Researcher: The binder covers a patch of helices, loop and strand on an antibiotic biosynthesis monooxygenase from Actinomycetota, where charged side chains lie beside hydrophobic ones.

The target sequence is: MSIVVVATAFPVPEHRAEVIAAFEEAITRVHDEPGVERYALHEGPDRLVMIEEYESAEARSEHLKGKALGDLRSALEGKLSSALDVQVLTPHPAGDPQKGAL

The starting design, a 90-residue minibinder, is: SAAAGFSPAELAEIDAEAEALFREEVAAARAGRPSLIEGFKHDAEIFKRDPLRTLSRFERLYAERKGSLSPREQYVYERFIDFFLEEYGL

In silico complex, binder last:
């Protein structure tokens, strides 16, 4: 069963560019992980949001244990102003298949 | 999962224990109370800003102690790490 994750990071302003670069490096590696359907960075004025989709809970579990995320965790150390906000969601497709689903 | 040798009932008990341990760790860290995990010290200010750094400290402690833990204790701590990653993982 597919899993959608919306993960929000709040970078310390002085480190925002470094945090973006760390996410960009992680993205290229995560896209090669089996079962990752989406791993996409979004910017807000004071936050960065990763919107993610995994084909299964097992695929997400493997991602969470993977080297790409481990390296990302190390790269972000000391550069965030508050805890990550992670929302794990179940898809609820509705309406037009392209507009009402990811 | 390194769950070999546990019945489904034992796995459910271990999962419940690990989840409870994780929830208490989060509550203790937020409130500035000591961790219930023997030998583990969290820093409330670090946890508030960077809970994955707190996890990395726990993972180092676990790696040092793993060989001296029973298989059940190992699985509880591995499930604890899983709950932590699920809560805070990117």
């Amino acid at each position: 069963m597919s899993i959608v994750v919306v993960a929000t990071a709040f970078p310390v302003p002085e480190h925002r560019a470094e945090v973006i670069a760390a996410f960009e490096e992680a993205i290229t590696r995560v896209h090669d992980e089996p079962g990752v359907e989406r791993y996409a960075l979004h910017e807000g004025p004071d936050r960065l949001v990763m919107i993610e989709e995994y084909e299964s809970a097992e695929a997400r579990s493997e991602h969470l244990k993977g080297k790409a995320l481990g390296d990302l965790r190390s790269a972000l150390e000391g550069k965030l102003s508050s805890a990550l906000d992670v929302q794990v969601l179940t898809p609820h497709p509705a309406g037009d298949p392209q507009k009402g689903a990811l | 999962s390194a769950a070999a040798g546990f019945s489904p009932a034992e796995l459910a008990e271990i999962d419940a224990e690990a989840e409870a341990l994780f929830r208490e760790e989060v509550a203790a860290a937020r409130a500035g109370r000591p961790s219930l995990i023997e030998g583990f010290k969290h820093d409330a200010e670090i946890f508030k800003r960077d809970p994955l750094r707190t996890l990395s400290r726990f993972e180092r402690l676990y790696a040092e102690r793993k060989g001296s833990l029973s298989p059940r204790e190992q699985y509880v701590y591995e499930r604890f790490i899983d709950f932590f990653l699920e809560e805070y993982g990117l």

How does it sit on that surface?

Modeller: The structures are computed, so every effect on binding is a prediction, not a measurement. Binder residues 48 to 59 lie against the target's Arg73 and its loop from Glu77 to Leu84. The binder's fourth helix meets target Arg60, Leu64 and Lys65, and its terminal Leu90 rests among target Phe23, Leu72 and Leu84.

Researcher: What does D50T do, in the loop between the binder's second and third helices?

Modeller: It is predicted to bind worse, so the starting design remains the working design. Asp50 hydrogen-bonds to the backbone of target Gly78. Neutral, branched threonine may serve that bond poorly, but the variant cannot be placed reliably, so its contacts are unknown.

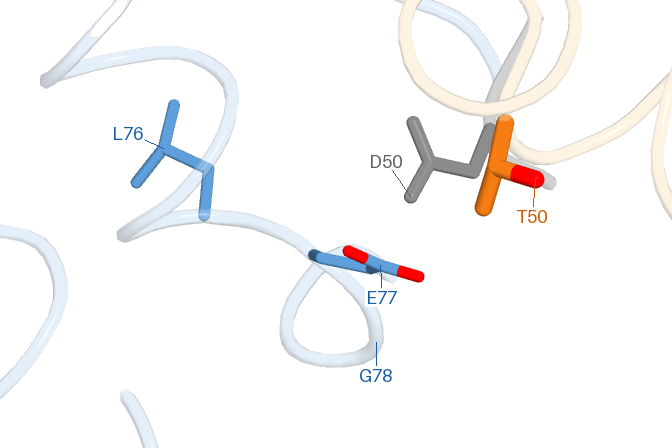
D50T is overlaid on the earlier pose near target Leu76, Glu77 and Gly78, with the old side chain gray, the new one orange and target residues blue. Only one of the repeated predictions is pictured each time, with dashes for its possible hydrogen bonds; the discussion ignores those that don't recur across predictions.

Researcher: And D50E together with G89S, in the binder's tail?

Modeller: The predicted effect is positive, and both enter the working design. Glu50 keeps the bond to target Gly78 and also rests against that residue. Ser89, like the glycine, only grazes the target. Binder Arg49 and Tyr88 gain contacts with target Ala83, while binder Leu52 leaves target Leu84 and binder Arg53 loses its salt bridge to target Glu77. Glutamate's longer reach may help, but neither replacement is tested alone.

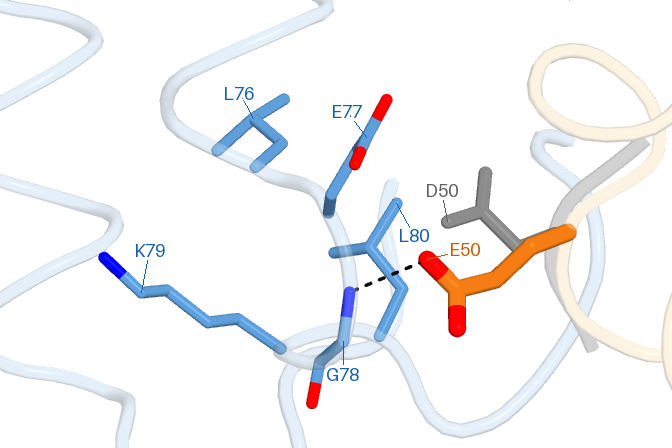
D50E is shown beside target residues Leu76 to Leu80.

Researcher: How does E59D fare, in the third helix?

Modeller: It scores far below the working design. Glu59 forms a salt bridge with target Arg73, whereas aspartate, one methylene shorter, finds no lasting partner. Binder Ser56 also loses its hydrogen bond to Arg73, and fourth-helix contacts with target Leu64 and Lys65 disappear, although the bridge to target Glu77 returns. Charge apparently needs enough reach here.

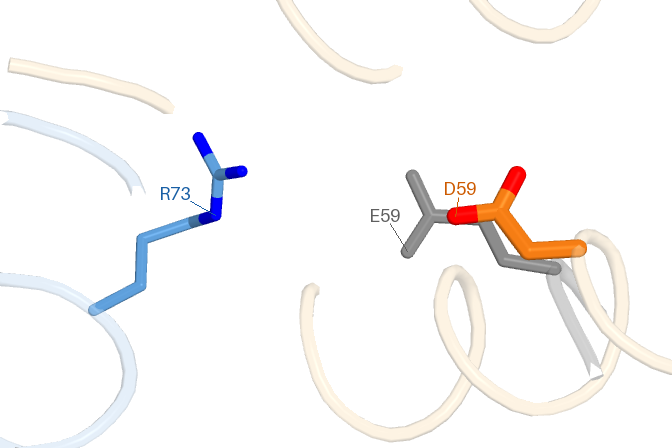
E59D is shown with target Arg73.

Researcher: What about Y75R in the fourth helix, with L90P at the chain's end?

Modeller: The pair is predicted to bind far better and is carried forward. Neither tyrosine nor arginine at binder position 75 steadily touches the target. Pro90 keeps leucine's contacts with target Phe23 and Leu84 and its backbone hydrogen bond to target His63, while trading target Leu72 for Leu69. Binder Asp82 loses its salt bridge to target Lys65. Proline's compact ring may stiffen the tail in a fitting shape, though the gain cannot be assigned to one replacement.

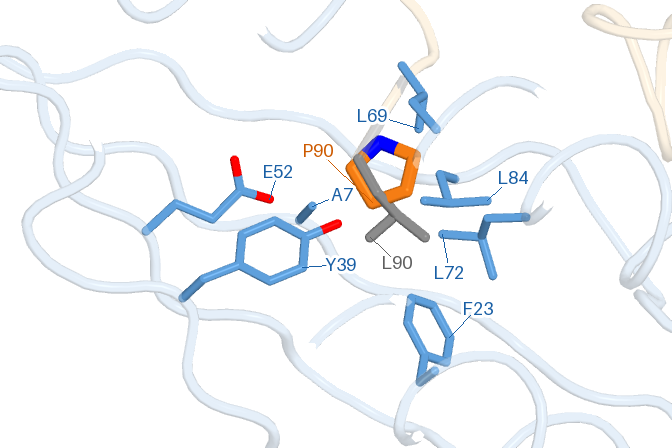
L90P is shown among target residues including Phe23, Leu69, Leu72 and Leu84.

Researcher: What happens with Y88V, late in the fourth helix?

Modeller: It is predicted to be severely damaging, so Tyr88 stays. The tyrosine lies against target Ala83, and valine gives no dependable binding arrangement. A short, beta-branched side chain may both lose that contact and weaken the helix.

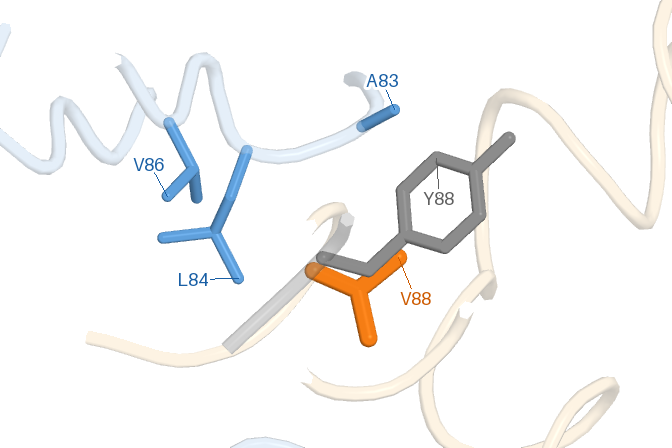
Y88V is shown near target Ala83, Leu84 and Val86.

Researcher: Suppose E59D is combined with D82K, in the fourth helix?

Modeller: That trial scores far below the working design, and neither replacement is kept. Beforehand, Glu59 pairs with target Arg73 and Asp82 just brushes target Lys65; afterwards, the binder's placement is uncertain. Shortening the acid may weaken its bridge, and lysine may repel Lys65, but these are inferences from chemistry.

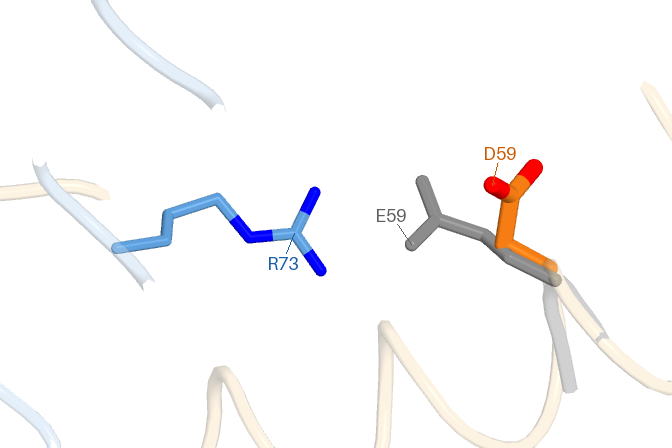
E59D is overlaid on the earlier pose beside target Arg73.

Researcher: How does the tail respond to P90N?

Modeller: The predicted effect is strongly negative, and proline stays. Pro90 nestles against target Phe23, Leu69 and Leu84, while the asparagine variant has no trustworthy pose. A polar amide probably suits these hydrophobic neighbours poorly, and the ring's restraint is gone too.

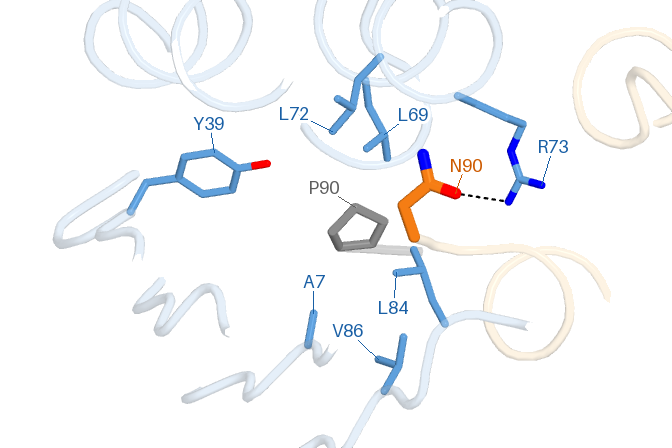
P90N is shown with target residues including Leu69, Leu72 and Leu84.

Researcher: And P90I, paired with R53Y in the third helix?

Modeller: This variant is predicted to bind far worse and is dropped. Tyr53 leans on target Glu77 as arginine does. Ile90 retains target Phe23 and Leu84 and reaches target Ala7 and Met50, but gives up Leu69 and the hydrogen bond to His63. Binder Leu52 also loses its backbone bond to target Arg73. The tail may be seated differently, though either replacement could carry the cost.

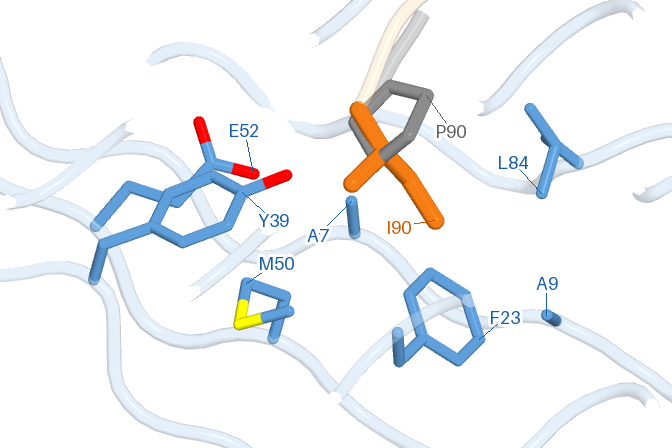
P90I is shown with target residues including Ala7, Phe23, Met50 and Leu84.

Researcher: What does P90F do alone?

Modeller: It scores far below the working design, which keeps Pro90. Phenylalanine preserves the bond to target His63 and touches target Ala7, Ala9, Phe23, Leu72, Leu76 and Leu84. Yet it loses target Leu69, and binder Leu52 again loses its bond to target Arg73. Broader hydrophobic contact is not enough; the replacements at position 90 suggest that compactness or rigidity matters more.

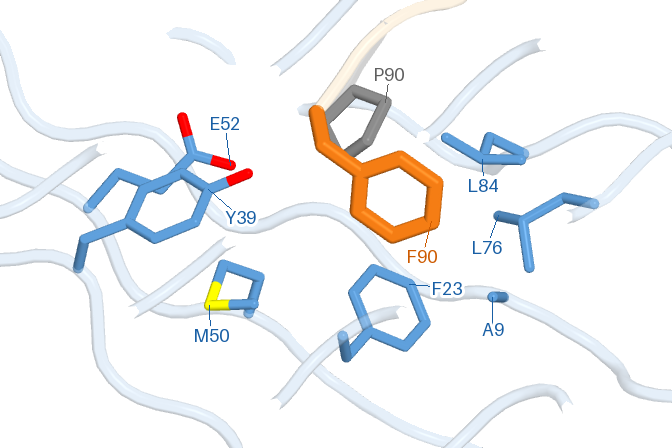
P90F is shown with target residues including Ala9, Phe23, Leu76 and Leu84.

Researcher: What is the result of L55R, in the third helix?

Modeller: It is predicted to be highly damaging and is not kept. Leu55 only skims target Arg73 in the working design, but arginine puts a second positive charge beside it. Binder Leu52, Ser56 and Glu59 all lose their polar bonds to Arg73, plausibly because repulsion displaces it. A restored bridge from binder Arg53 to target Glu77 does not compensate.

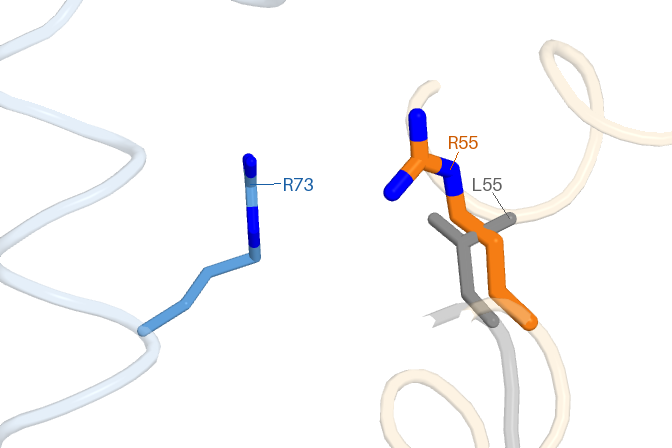
L55R is shown next to target Arg73.

Researcher: And L52W, earlier in that helix?

Modeller: Predicted binding is worse, so leucine remains. Leu52 lies against target Arg73 and bonds to it through the binder backbone. Tryptophan still touches Arg73 and adds target Leu76 and Leu84, and the bridge to target Glu77 returns, but the backbone bond is missing. Its bulk may prevent the close approach that bond needs.

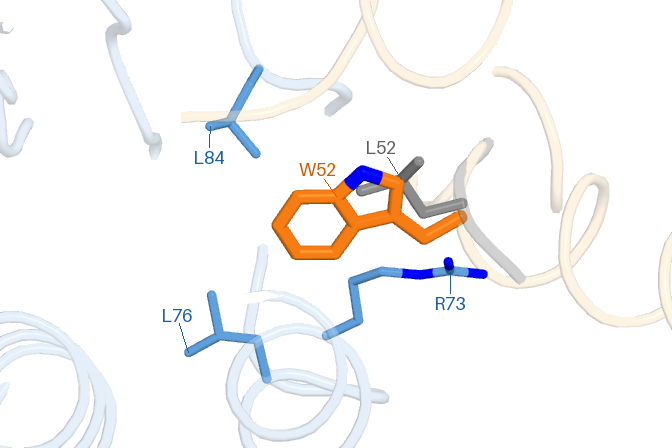
L52W is shown with target Arg73, Leu76 and Leu84.

Researcher: How about S89V, in the tail?

Modeller: The predicted effect is large and negative, leaving Ser89 in place. Serine now contacts target Leu69; valine adds target Leu64, and salt bridges to target Glu77 and Lys65 reappear. However, binder Leu52 loses both its packing and its hydrogen bond with target Arg73. A branched side chain here may shift the binder at the expense of that grip.

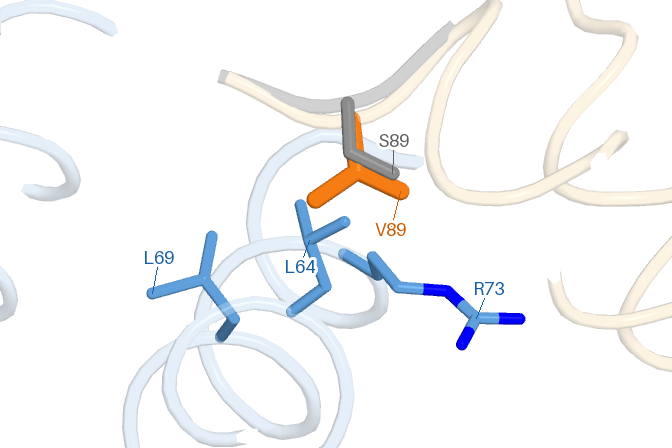
S89V is shown with target Leu64, Leu69 and Arg73.

Researcher: What does E59D do by itself in the present working design?

Modeller: It is predicted to bind worse, and Glu59 is retained. The salt bridge to target Arg73 dwindles to a glancing contact, and binder Leu52 loses its backbone bond there. The penalty is smaller than in the earlier background, but again points to side-chain length.

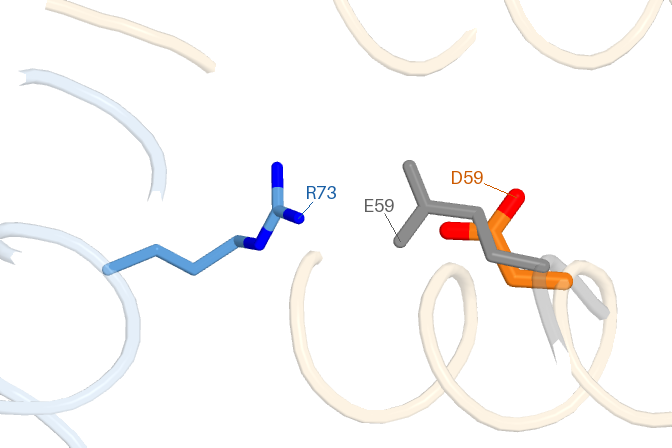
E59D is drawn alongside target Arg73.

Researcher: What follows from E87N, in the fourth helix?

Modeller: It is predicted to be tolerated, scoring about level with the working design, which stays unchanged. Both glutamate and asparagine make only faint contact with target Val86, so this charge seems to contribute little.

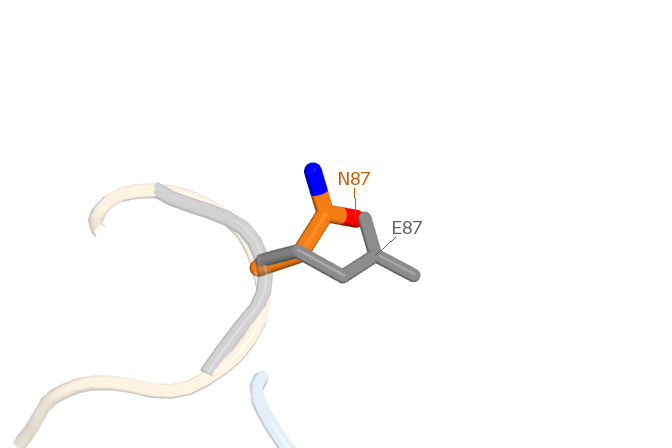
E87N is shown with no target residue near enough to draw.

Researcher: And R49N in the second helix, together with R53N?

Modeller: The pair scores below the working design, so both arginines stay. Asn49 keeps the backbone bond to target Ala83 but loses arginine's contact with target Ser81, while Asn53 still touches target Glu77. Binder Lys48 loses its own backbone bond to Ala83, and binder Leu52 lets go of target Arg73. The longer side chains may steady this segment, though their separate roles are unresolved.

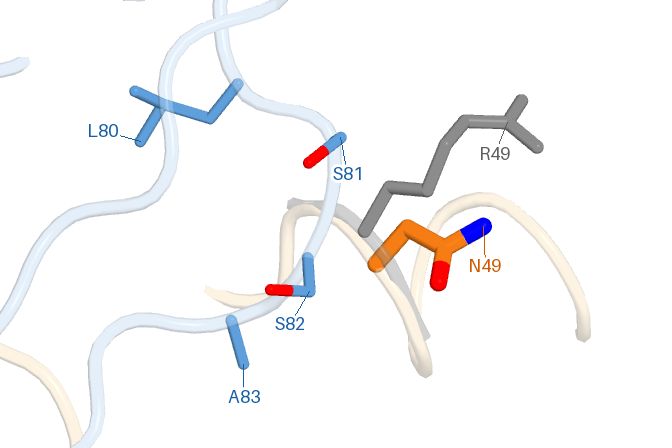
R49N is shown beside target Leu80, Ser81, Ser82 and Ala83.

Researcher: What does L36P do, in an earlier binder loop?

Modeller: It is predicted to be advantageous and joins the working design. Neither leucine nor proline there makes persistent contact with the target, so the contacts do not explain the gain. Proline might restrict the loop to a helpful shape.

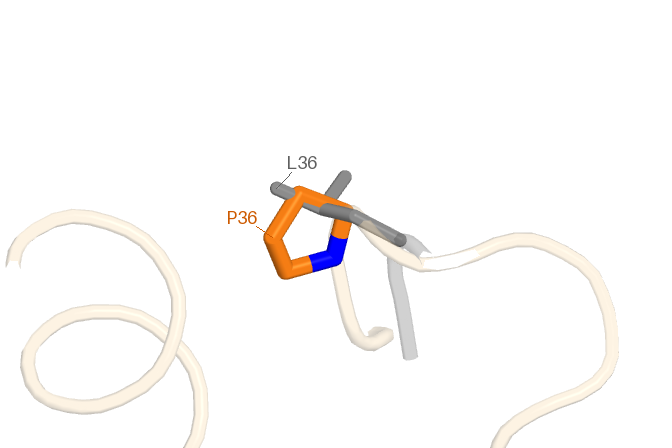
L36P is shown with no target residue within drawing distance.

Researcher: Which design comes out best overall?

Modeller: The one carrying L36P, D50E, Y75R, G89S and L90P. It is predicted to bind far better than the start, and its interface is modelled with confidence.

Its sequence is: SAAAGFSPAELAEIDAEAEALFREEVAAARAGRPSPIEGFKHDAEIFKREPLRTLSRFERLYAERKGSLSPREQRVYERFIDFFLEEYSP

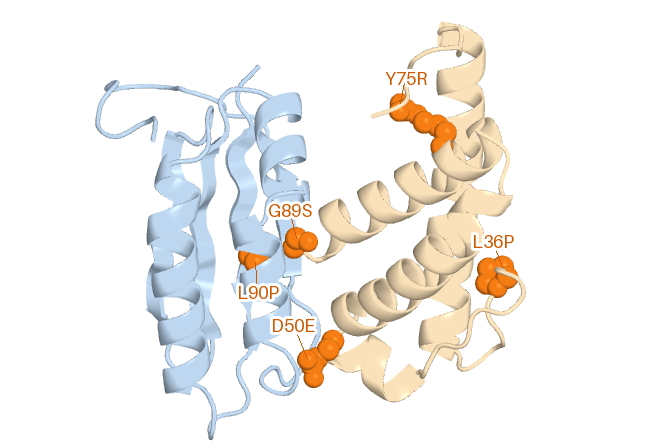
The whole final complex is shown with the target pale blue, the binder pale orange and side chains that differ from the start as orange spheres.

Researcher: What does this target want from a binder?

Modeller: The predictions favor a hold on three areas. Around target Arg73, they favor a long acid at binder position 59, a small hydrogen-bonding Ser56, and a moderately sized Leu52 whose backbone can reach the arginine. They disfavor a shorter acid at 59, a positive charge at 55 and tryptophan at 52.

Along the target's loop, they favor binder Glu50 against Gly78, backbone bonds from binder Lys48 and Arg49 to Ala83, and the rings of binder Pro51 and Tyr88 against that alanine. Long arginines at 49 and 53 are preferred to a pair of asparagines, while threonine at 50 and valine at 88 are predicted to hurt.

At the hydrophobic patch, they favor binder Leu85 and Glu86 against target Leu64, a small Ser89 on target Leu69, and a compact Pro90 among target Phe23, Leu69 and Leu84, with its backbone bonded to target His63. They argue against asparagine at 90 and against bulkier hydrophobic residues at 89 or 90, whose added contacts repeatedly come with a looser modelled hold on Arg73.